# Redesigning a minibinder against a response regulator domain

A tryptophan flanked by basic residues is the most distinctive feature of this site. It lies on a target helix with a lysine just before it and an arginine one turn further on, so a binder here has to offer greasy surface and negative charge side by side. The target is a response regulatory domain-containing protein from Phycisphaerales, a member of the family that relays signals in bacteria. The binder is an 80-residue minibinder. Every structure and every outcome described here was computed; nothing was measured in an assay.

Target sequence: MTDDPVMKSQKSILIADASRSNRVMLRKWLERSGYHCQTVETGQQALDALREFPAQVLLLDMKFPDIEGWHVIRMVKRQPLGHRPLIIAVTACAMPGDEARFLNWGCDAYLAKPVDLHRLTQVIDELVVSGDLRSLIA

Starting binder sequence: VTLERALRLYRRYGPGARVVQFAFIYLPLQQMRDELREEEEFDEEFEEDIDRTKEEFEDALEEYEGLSDEEIERRRRRDR

A model of the two together, with the target as the first chain:
């Protein structure tokens, strides 16, 4: 049996950020860490891409030229549980309590800009492992 | 740029200021460059991107350091 479901273990990430430099940097970093990444630059593009491509994780900036990041979160959370990505909000830190606010919106994690690249990988790894265990138990 | 300096710029000029935006990009780029150099890995396109970002940050810093407190307040209101 050579047709192994290991293809599902090639972890997929959608990076949604309006900054080209951020998209290039994050993609390069995460692909070096073994992830398969796609990038989009608008909130609507993020929603469209998630319908066409399986992504385990959505890295989501909060500021887009078209729609706000919380709106993207809301639309993603309406998807069936087996098809929705884990959401990591990546945003410029403003005030105490912003992390709780993003988690209340339904994000699975929050990272402040400027991003610590090693912490980013650690958070993604932890979320993917937890998600896999949840699938096996359910 | 250091995390401490980037945060000081953030507090002074706000998250919408160009100098802050470039600082927040440049810092993790520096982290990645250090990682690549430690592993003796060189990527010309990446080095060019870092150099460009550094120049944009330095240009923005010079511009923003020349602003009066009144000009800073006007820009924070505009950027809101």
């Amino acid at each position: 049996m050579t047709d192994d479901p290991v293809m599902k273990s090639q972890k997929s990430i959608l990076i949604a950020d309006a900054s080209r430099s951020n998209r290039v940097m994050l993609r390069k970093w995460l692909e070096r860490s073994g992830y398969h990444c796609q990038t989009v630059e608008t909130g609507q593009q993020a929603l469209d891409a998630l319908r066409e491509f399986p992504a385990q994780v959505l890295l989501l900036d909060m500021k887009f030229p078209d729609i706000e990041g919380w709106h993207v979160i809301r639309m993603v959370k309406r998807q069936p549980l087996g098809h929705r990505p884990l959401i990591i909000a990546v945003t410029a830190c403003a005030m105490p309590g912003d992390e709780a606010r993003f988690l209340n919106w339904g994000c699975d994690a929050y990272l402040a800009k400027p991003v610590d690249l090693h912490r980013l990988t650690q958070v993604i790894d932890e979320l993917v492992v937890s998600g896999d265990l949840r699938s096996l138990i359910a | 740029v250091t995390l401490e300096r980037a945060l000081r710029l953030y507090r002074r000029y706000g998250p919408g200021a160009r100098v802050v935006q470039f600082a927040f990009i440049y810092l993790p780029l520096q982290q990645m460059r250090d990682e690549l150099r430690e592993e003796e890995e060189f990527d010309e396109e990446f080095e060019e991107d870092i150099d460009r970002t550094k120049e944009e940050f330095e240009d923005a810093l010079e511009e923003y350091e020349g602003l009066s407190d009144e000009e800073i307040e006007r820009r924070r209101r505009r950027d809101r």

The tryptophan is Trp29 of the target, and its basic neighbors are Lys28 and Arg32. The same helical region supplies Arg20, Ser21, Asn22, Val24 and Met25. A second patch comes from loops carrying Ala92, Cys93, Met95, Lys113 and Pro114, with Leu117 close by.

The starting binder met this surface mostly with its second helix. Phe24 reached the loop patch, Ile25 met Ser21, and Pro28 and Leu29 lay against Met25. Met32 covered Lys28 and Trp29. Further along, Glu39 and Glu41 formed salt bridges with Arg32 and Asp43 formed one with Lys28, while Phe46 on the third helix rested against Lys28. This design was the first reference. Each variant was compared with the reference of the moment, and its substitutions were carried forward only if it replaced that reference.

## Tyrosine 10 to phenylalanine with phenylalanine 24 to leucine

This variant carried two substitutions. Tyr10, on the binder's first helix, only grazed Ala92 and Ala94 of the target. Phe24, on the second helix, was in firm contact with Ala92, Lys113 and Pro114.

Set against the reference, the double variant was predicted to bind more weakly, so the starting design stayed in place. Leu24 kept Lys113 and Pro114 but lost Ala92, and binder Gln31 lost its contacts with Leu117. The smaller, non-aromatic side chain at position 24 may have covered the loop patch less well, but the pair cannot be separated.

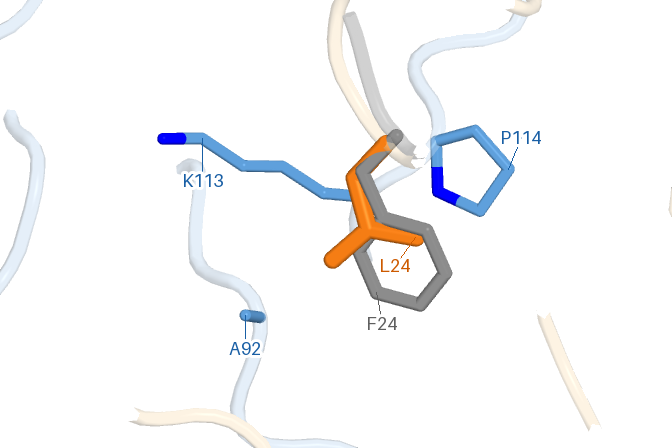
Close-up of phenylalanine 24 to leucine, with the old side chain in gray, the new one in orange and the target's Ala92, Lys113 and Pro114 in blue. Dashes in these pictures mark polar contacts in a single prediction; the text goes by what most predictions agree on, which may be fewer bonds.

## Glutamate 48 to arginine

Glu48 sat on the third helix and had no lasting contact with the target. Arginine reversed its charge.

The predicted verdict on binding was neutral, and the reference was kept. Arg48 also found no steady partner on the target. A side chain this far from the partner probably has little influence on the interface, even when its charge flips.

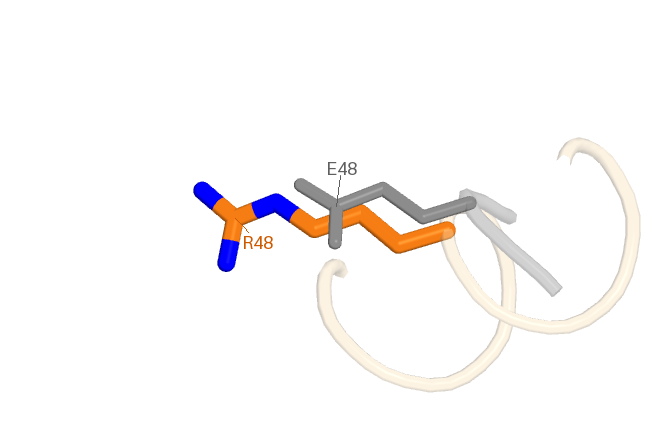
Close-up of glutamate 48 to arginine, with no target residue close enough to be drawn.

## Glutamate 39 to proline

Glu39, near the end of the second helix, formed a salt bridge with target Arg32. Proline removed the charge.

In the predictions this change seemed to do nothing overall, and the reference stood. Pro39 made no steady contact with the target. Elsewhere, binder Met32 gained Met25 and Leu117, and binder Glu45 formed a salt bridge with target Arg20, while Pro28 lost Leu117. These gains may have offset the missing salt bridge.

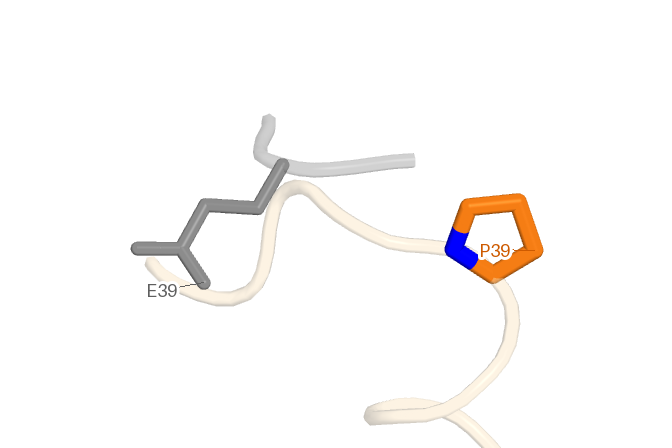
Close-up of glutamate 39 to proline, with the old binder laid onto the new pose and no target residue close enough to be drawn.

## Glutamate 71 to aspartate

Glu71 belonged to the fourth helix and had no steady contact with the target. Aspartate kept the negative charge on a shorter side chain.

The variant and the reference were predicted to bind equally well, so nothing was carried forward. Asp71 was as remote from the target as Glu71 had been, which probably accounts for the result.

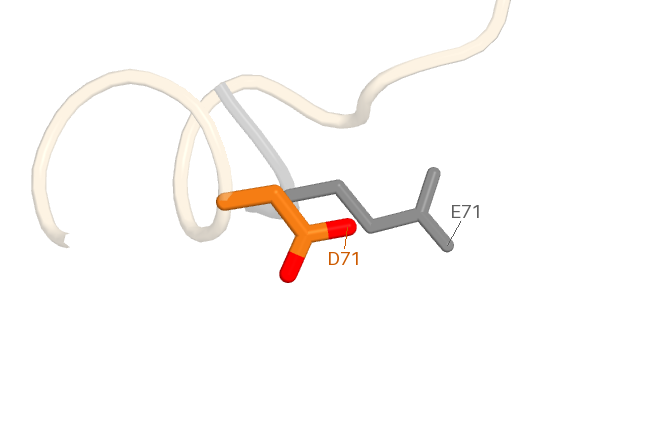
Close-up of glutamate 71 to aspartate, with no target residue close enough to be drawn.

## Leucine 29 to methionine

Leu29 was on the face of the second helix turned toward the target, where it lay against Met25. Methionine is also hydrophobic, but longer and unbranched.

The predicted verdict was favorable, by a plain margin, and this variant became the new reference. Met29 still covered Met25 and now reached Ser21 as well. The longer side chain probably spanned more of the target helix without giving up its greasy character.

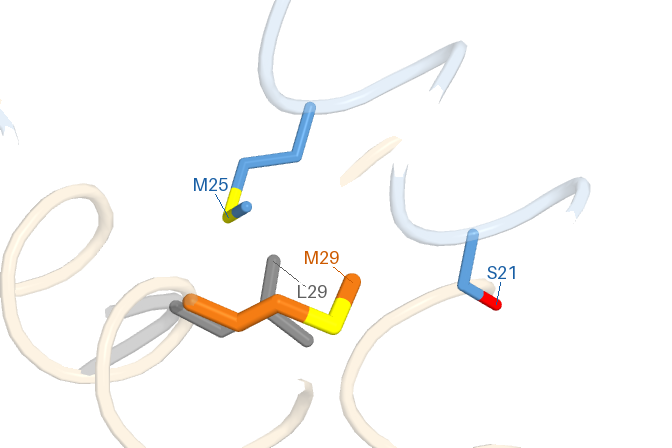
Close-up of leucine 29 to methionine, with the target's Ser21 and Met25.

## Proline 15 to glycine

With methionine 29 in place, attention moved to Pro15, in the loop after the binder's first helix. It rested against Ala92 of the target. Glycine removed the side chain altogether.

The change seemed to do nothing to predicted binding, and the reference was kept. Gly15 had only a marginal contact with Ala92, while binder Ile25 picked up Asn22. The proline's contact was probably a minor one.

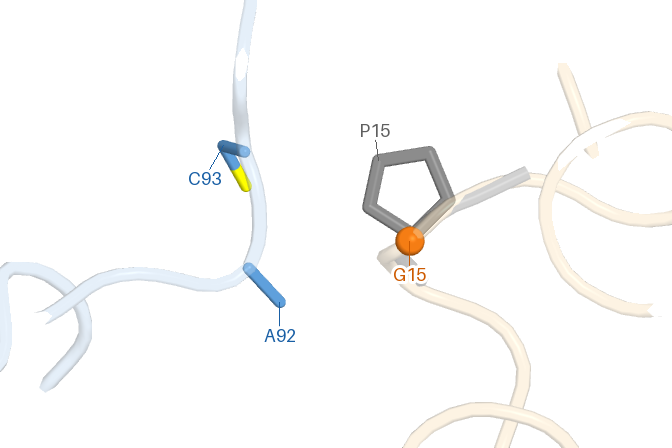
Close-up of proline 15 to glycine, with the target's Ala92 and Cys93.

## Phenylalanine 24 to leucine with methionine 32 to lysine

Two positions on the second helix changed together. Phe24 covered Ala92, Lys113 and Pro114, and Met32 covered Lys28 and Trp29.

Against the reference, this variant was predicted to bind far more weakly, and it was set aside. The model could not place it reliably on the target, so there are no new contacts to interpret. A lysine at position 32 would bring positive charge toward Lys28, which may have been unfavorable, but the smaller residue at position 24 could have contributed just as well.

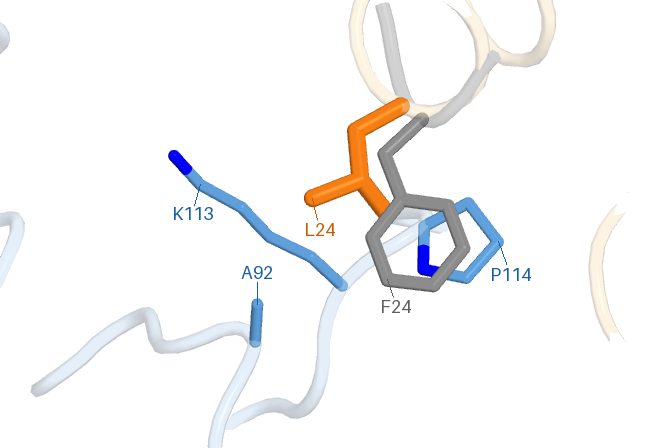
Close-up of phenylalanine 24 to leucine, with the variant laid onto the earlier design's pose and the target's Ala92, Lys113 and Pro114.

## Methionine 32 to glutamine

Here position 32 changed alone. Met32 again lay over target Lys28 and Trp29, and glutamine replaced it with a polar, uncharged side chain of similar length.

The predicted verdict was neutral, and methionine stayed in the reference. The side chain of Gln32 formed hydrogen bonds to the backbone of Met25 and Trp29, and it also touched Trp29 and Leu117. Meanwhile binder Gln31 lost its contacts with Leu117, and Ile25, Phe46 and Asp49 each gained one on the target helix. New hydrogen bonds may have made up for the lost hydrophobic contact.

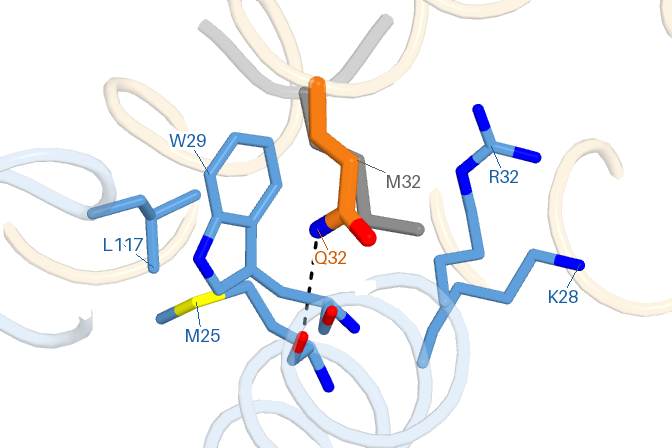
Close-up of methionine 32 to glutamine, with the target's Met25, Lys28, Trp29, Arg32 and Leu117.

## Tyrosine 10 to tryptophan

Tyr10 on the first helix skimmed the loop from Ala92 to Met95 without settling on any of it. Tryptophan offered a larger aromatic surface.

By prediction, the substitution seemed to make no difference, and tyrosine was retained. Trp10 made more definite contacts, with a side-chain hydrogen bond to the backbone of Ala92 and packing against Met95. Why these brought no predicted gain is not clear from the contacts.

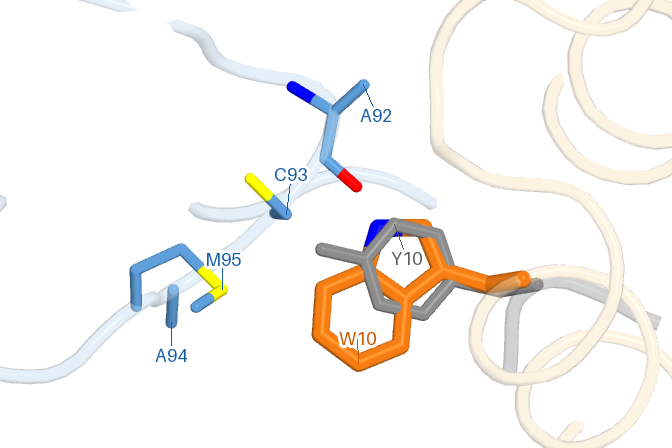
Close-up of tyrosine 10 to tryptophan, with the target's Ala92, Cys93, Ala94 and Met95.

## Proline 28 to alanine with leucine 36 to isoleucine

Both substitutions were on the second helix. Pro28 touched Met25 and Leu117 of the target, and Leu36 lay against Arg32.

This variant was predicted to bind far more tightly than the reference and replaced it, so alanine 28 and isoleucine 36 joined methionine 29. Ala28 kept only Met25, and Ile36 kept Arg32. The whole binder shifted: Tyr10 now met Pro114, Phe22 met Ser21, and Ile25 added Asn22, while Leu3 and part of Phe24's contact with the loops were lost. Proline is a poor fit within a helix, so its removal may have let the helix settle better, but the two substitutions were never tested apart.

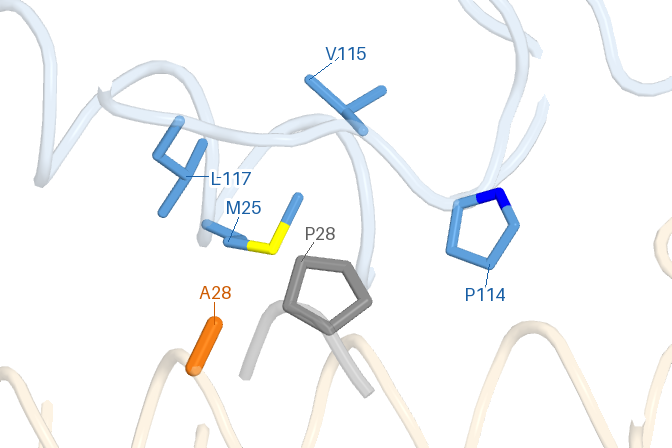
Close-up of proline 28 to alanine, with the target's Met25, Pro114, Val115 and Leu117.

## Phenylalanine 46 to glutamate

In the shifted pose, Phe46 on the third helix covered target Val24 and Lys28. Glutamate exchanged that aromatic surface for a negative charge beside a lysine.

The predicted verdict was strongly unfavorable, and phenylalanine stayed. Glu46 did form a salt bridge with Lys28, but Val24 was uncovered, and the existing salt bridges from Asp43 to Lys28 and from Glu39 to Arg32 were lost. One more charge pair probably did not repay the loss of hydrophobic cover.

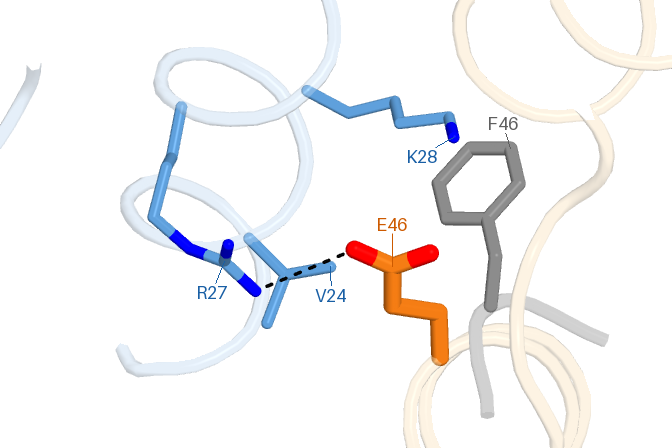
Close-up of phenylalanine 46 to glutamate, with the target's Val24, Arg27 and Lys28.

## Phenylalanine 46 to alanine with arginine 80 to tryptophan

Phe46 again covered Val24 and Lys28. Arg80, the binder's last residue, lay against Met95 in the loop patch.

Together the two substitutions seemed to hurt predicted binding badly, and neither was carried forward. Ala46 was left with a faint contact to Lys28, while Trp80 moved onto Ala92 and Cys93. Loss of bulk at position 46 is a plausible cause, though the contribution of Trp80 remains unknown.

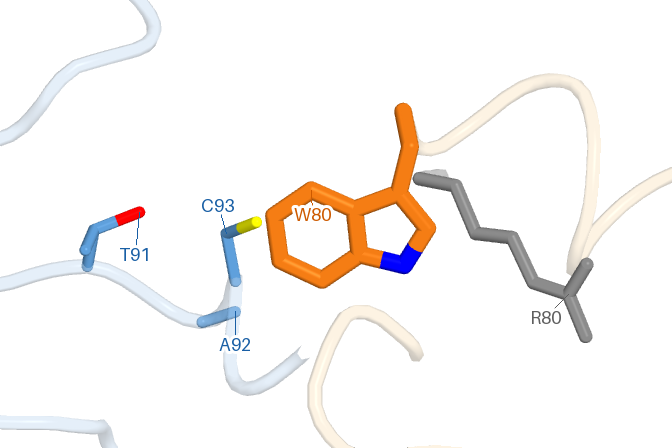
Close-up of arginine 80 to tryptophan, with the old binder laid onto the new pose and the target's Thr91, Ala92 and Cys93.

## Isoleucine 25 to glutamine

Ile25 sat on the second helix against Ser21, Asn22 and Met25 of the target. Glutamine brought a polar side chain to the same spot.

The variant was predicted to bind much more weakly than the reference, which was kept. Gln25 held on to Ser21 and Asn22 but lost Met25. Among its neighbors, Tyr10 lost Pro114 and Phe22 lost Ser21. A polar group was probably a poor exchange for isoleucine beside the greasy Met25.

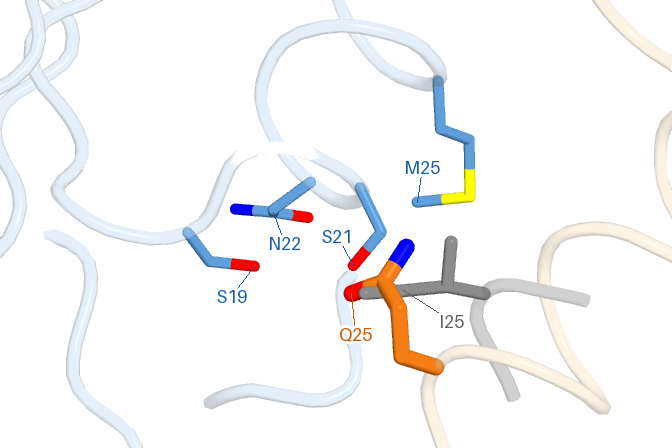
Close-up of isoleucine 25 to glutamine, with the target's Ser19, Ser21, Asn22 and Met25.

## Aspartate 49 to methionine

Asp49 on the third helix formed a salt bridge with target Arg20 and also touched Val24. Methionine traded the charge for hydrophobic length.

The predicted verdict was unfavorable, though not drastically so, and aspartate remained. Met49 lay against Arg20, Ser21 and Val24, but the salt bridge was gone, and binder Glu56 lost its own contacts with Arg20 and Ser21. Removing negative charge next to an arginine is the likely cost.

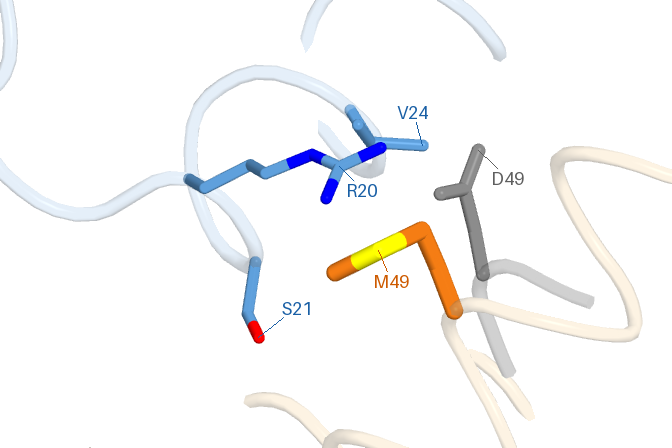
Close-up of aspartate 49 to methionine, with the target's Arg20, Ser21 and Val24.

## Glutamate 35 to glutamine with glutamate 39 to aspartate

Both residues lay on the second helix near target Arg32. Glu35 made only slight contact with it, whereas Glu39 formed a salt bridge.

The pair seemed to leave predicted binding unchanged, and the reference stood. Gln35 stayed at the margin, and Asp39 preserved the salt bridge on a shorter side chain. Keeping the charge at position 39 may explain why so little changed.

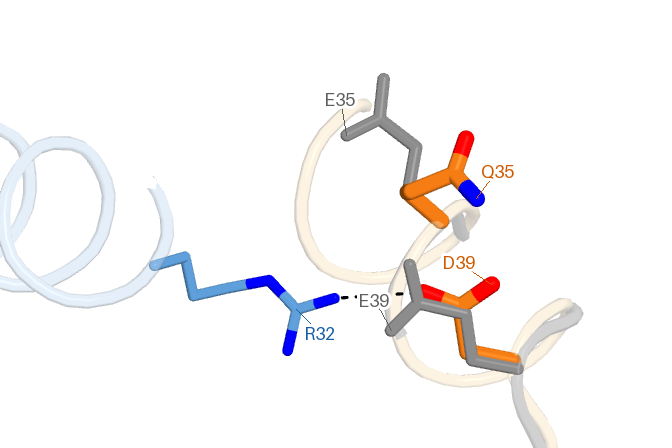
Close-up of glutamate 39 to aspartate and glutamate 35 to glutamine, with the target's Arg32.

## Alanine 28 to lysine

Ala28, introduced earlier on the second helix, touched Met25. Lysine added length and a positive charge.

The variant and the reference were predicted to bind about equally, so alanine was kept. Lys28 of the binder contacted both Met25 and Leu117. Its long carbon chain probably supplied that extra contact, without a predicted benefit.

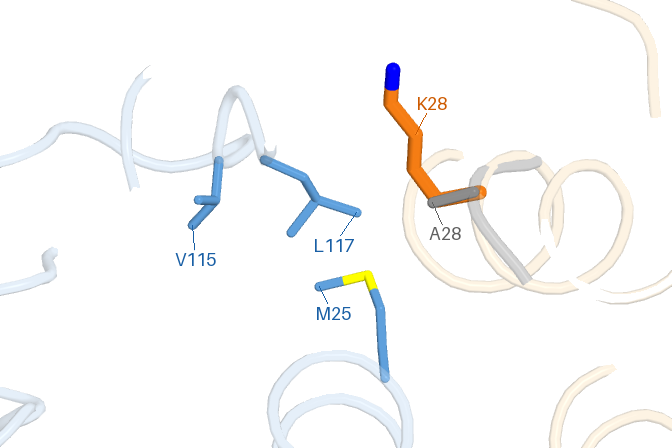
Close-up of alanine 28 to lysine, with the target's Met25, Val115 and Leu117.

## Aspartate 43 to glutamate

Asp43, in the loop between the second and third helices, formed a salt bridge with target Lys28. Glutamate carried the same charge on a slightly longer side chain.

The predicted verdict was heavily unfavorable, and aspartate was retained. Yet Glu43 still formed the salt bridge with Lys28, so the contacts do not explain the drop. The extra length may have suited this loop poorly, but that is only a guess.

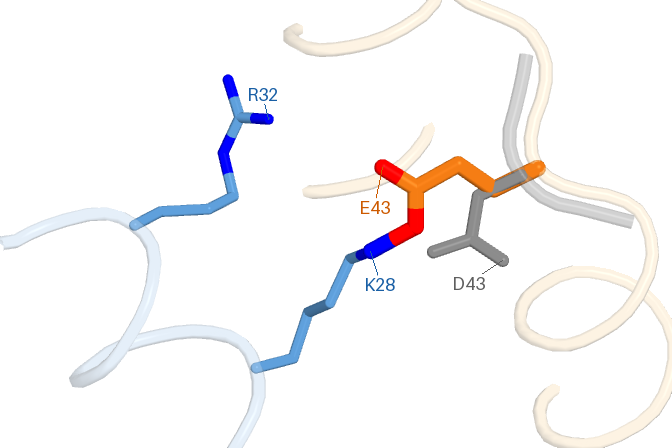
Close-up of aspartate 43 to glutamate, with the target's Lys28 and Arg32.

## Phenylalanine 46 to leucine

Phe46 covered Val24 and Lys28, as before. Leucine is smaller and not aromatic, but still hydrophobic.

This change seemed to do nothing to predicted binding, and phenylalanine stayed in the reference. Leu46 had only a light contact with Lys28. Around it, Ala28 gained Leu117, Glu35 formed a hydrogen bond with His118, and Thr53 lost Ser21. Retaining a fairly large hydrophobic side chain may have been enough here.

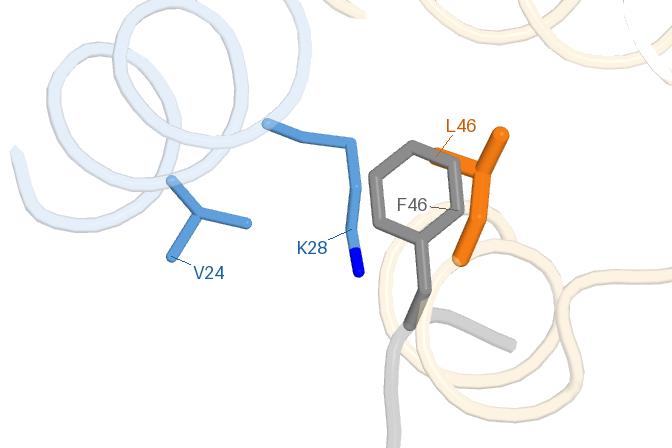
Close-up of phenylalanine 46 to leucine, with the target's Val24 and Lys28.

## Methionine 32 to tyrosine

Met32 lay over Met25, Lys28 and Trp29, near the center of the site. Tyrosine introduced a bulkier, rigid aromatic ring.

The variant was predicted to bind far more weakly than the reference, which was retained. Tyr32 actually touched more of the target, adding Arg32 and Leu117, but the pose shifted. Tyr10 lost Pro114, and Phe22 and Ile25 lost Ser21. The larger ring probably could not be accommodated without disturbing its neighbors.

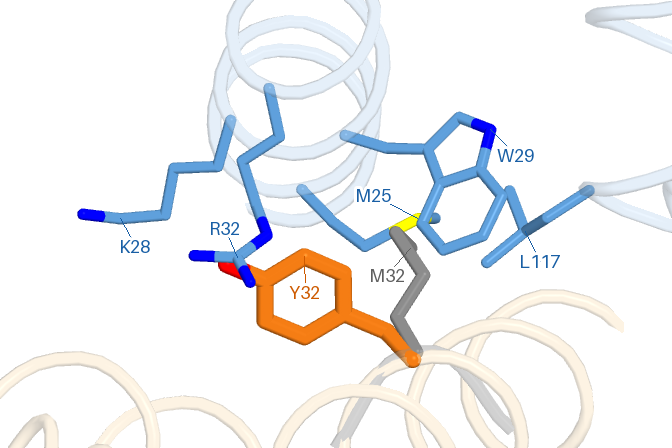
Close-up of methionine 32 to tyrosine, with the old binder laid onto the new pose and the target's Met25, Lys28, Trp29, Arg32 and Leu117.

## The final design

The overall best was the variant that introduced alanine 28 and isoleucine 36 on top of methionine 29. With these three substitutions, it was predicted to bind far more tightly than the starting design, in a pose modelled with confidence.

Final binder sequence: VTLERALRLYRRYGPGARVVQFAFIYLAMQQMRDEIREEEEFDEEFEEDIDRTKEEFEDALEEYEGLSDEEIERRRRRDR

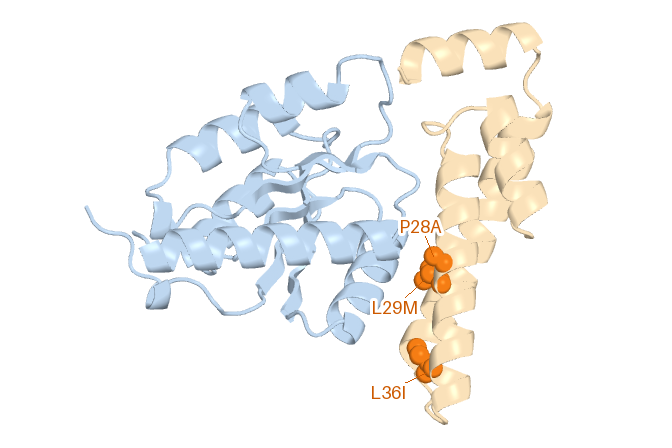
The whole final complex, with the target in pale blue, the binder in pale orange and the side chains that differ from the start shown as orange spheres.

## What this target wants from a binder

The predictions favor a hydrophobic strip on the binder's second helix, set against the target helix that carries Met25 and Trp29. Position 25 should stay greasy, since glutamine was costly there. Position 29 favored methionine over leucine. Position 32 accepted methionine or, in an earlier reference, glutamine, but not the bulk of tyrosine; lysine there was tried only alongside another change. Alanine 28 and isoleucine 36 came as a successful pair, so their separate worth is unknown, although lysine at 28 was later tolerated.

On the third helix, position 46 favored a sizeable hydrophobic residue. Phenylalanine and leucine were predicted to be equivalent, glutamate was poor, and alanine failed in company with tryptophan 80. Phenylalanine 24 also looks worth keeping, because both variants with leucine there did worse, though each carried a second substitution.

Negative charge belongs opposite the target's basic residues, but its placement matters. Aspartate 49, facing Arg20, was predicted to be better than methionine, and aspartate 43, facing Lys28, far better than glutamate. The salt bridge from position 39 to Arg32 seemed dispensable, since proline did as well as glutamate in an earlier reference. Positions 48 and 71, away from the target, had no visible effect.

What to avoid, on these predictions, is a polar residue at 25, a charge in place of the hydrophobic group at 46, and an oversized ring at 32. A new contact or salt bridge was no guarantee of tighter predicted binding when it disturbed the contacts around it.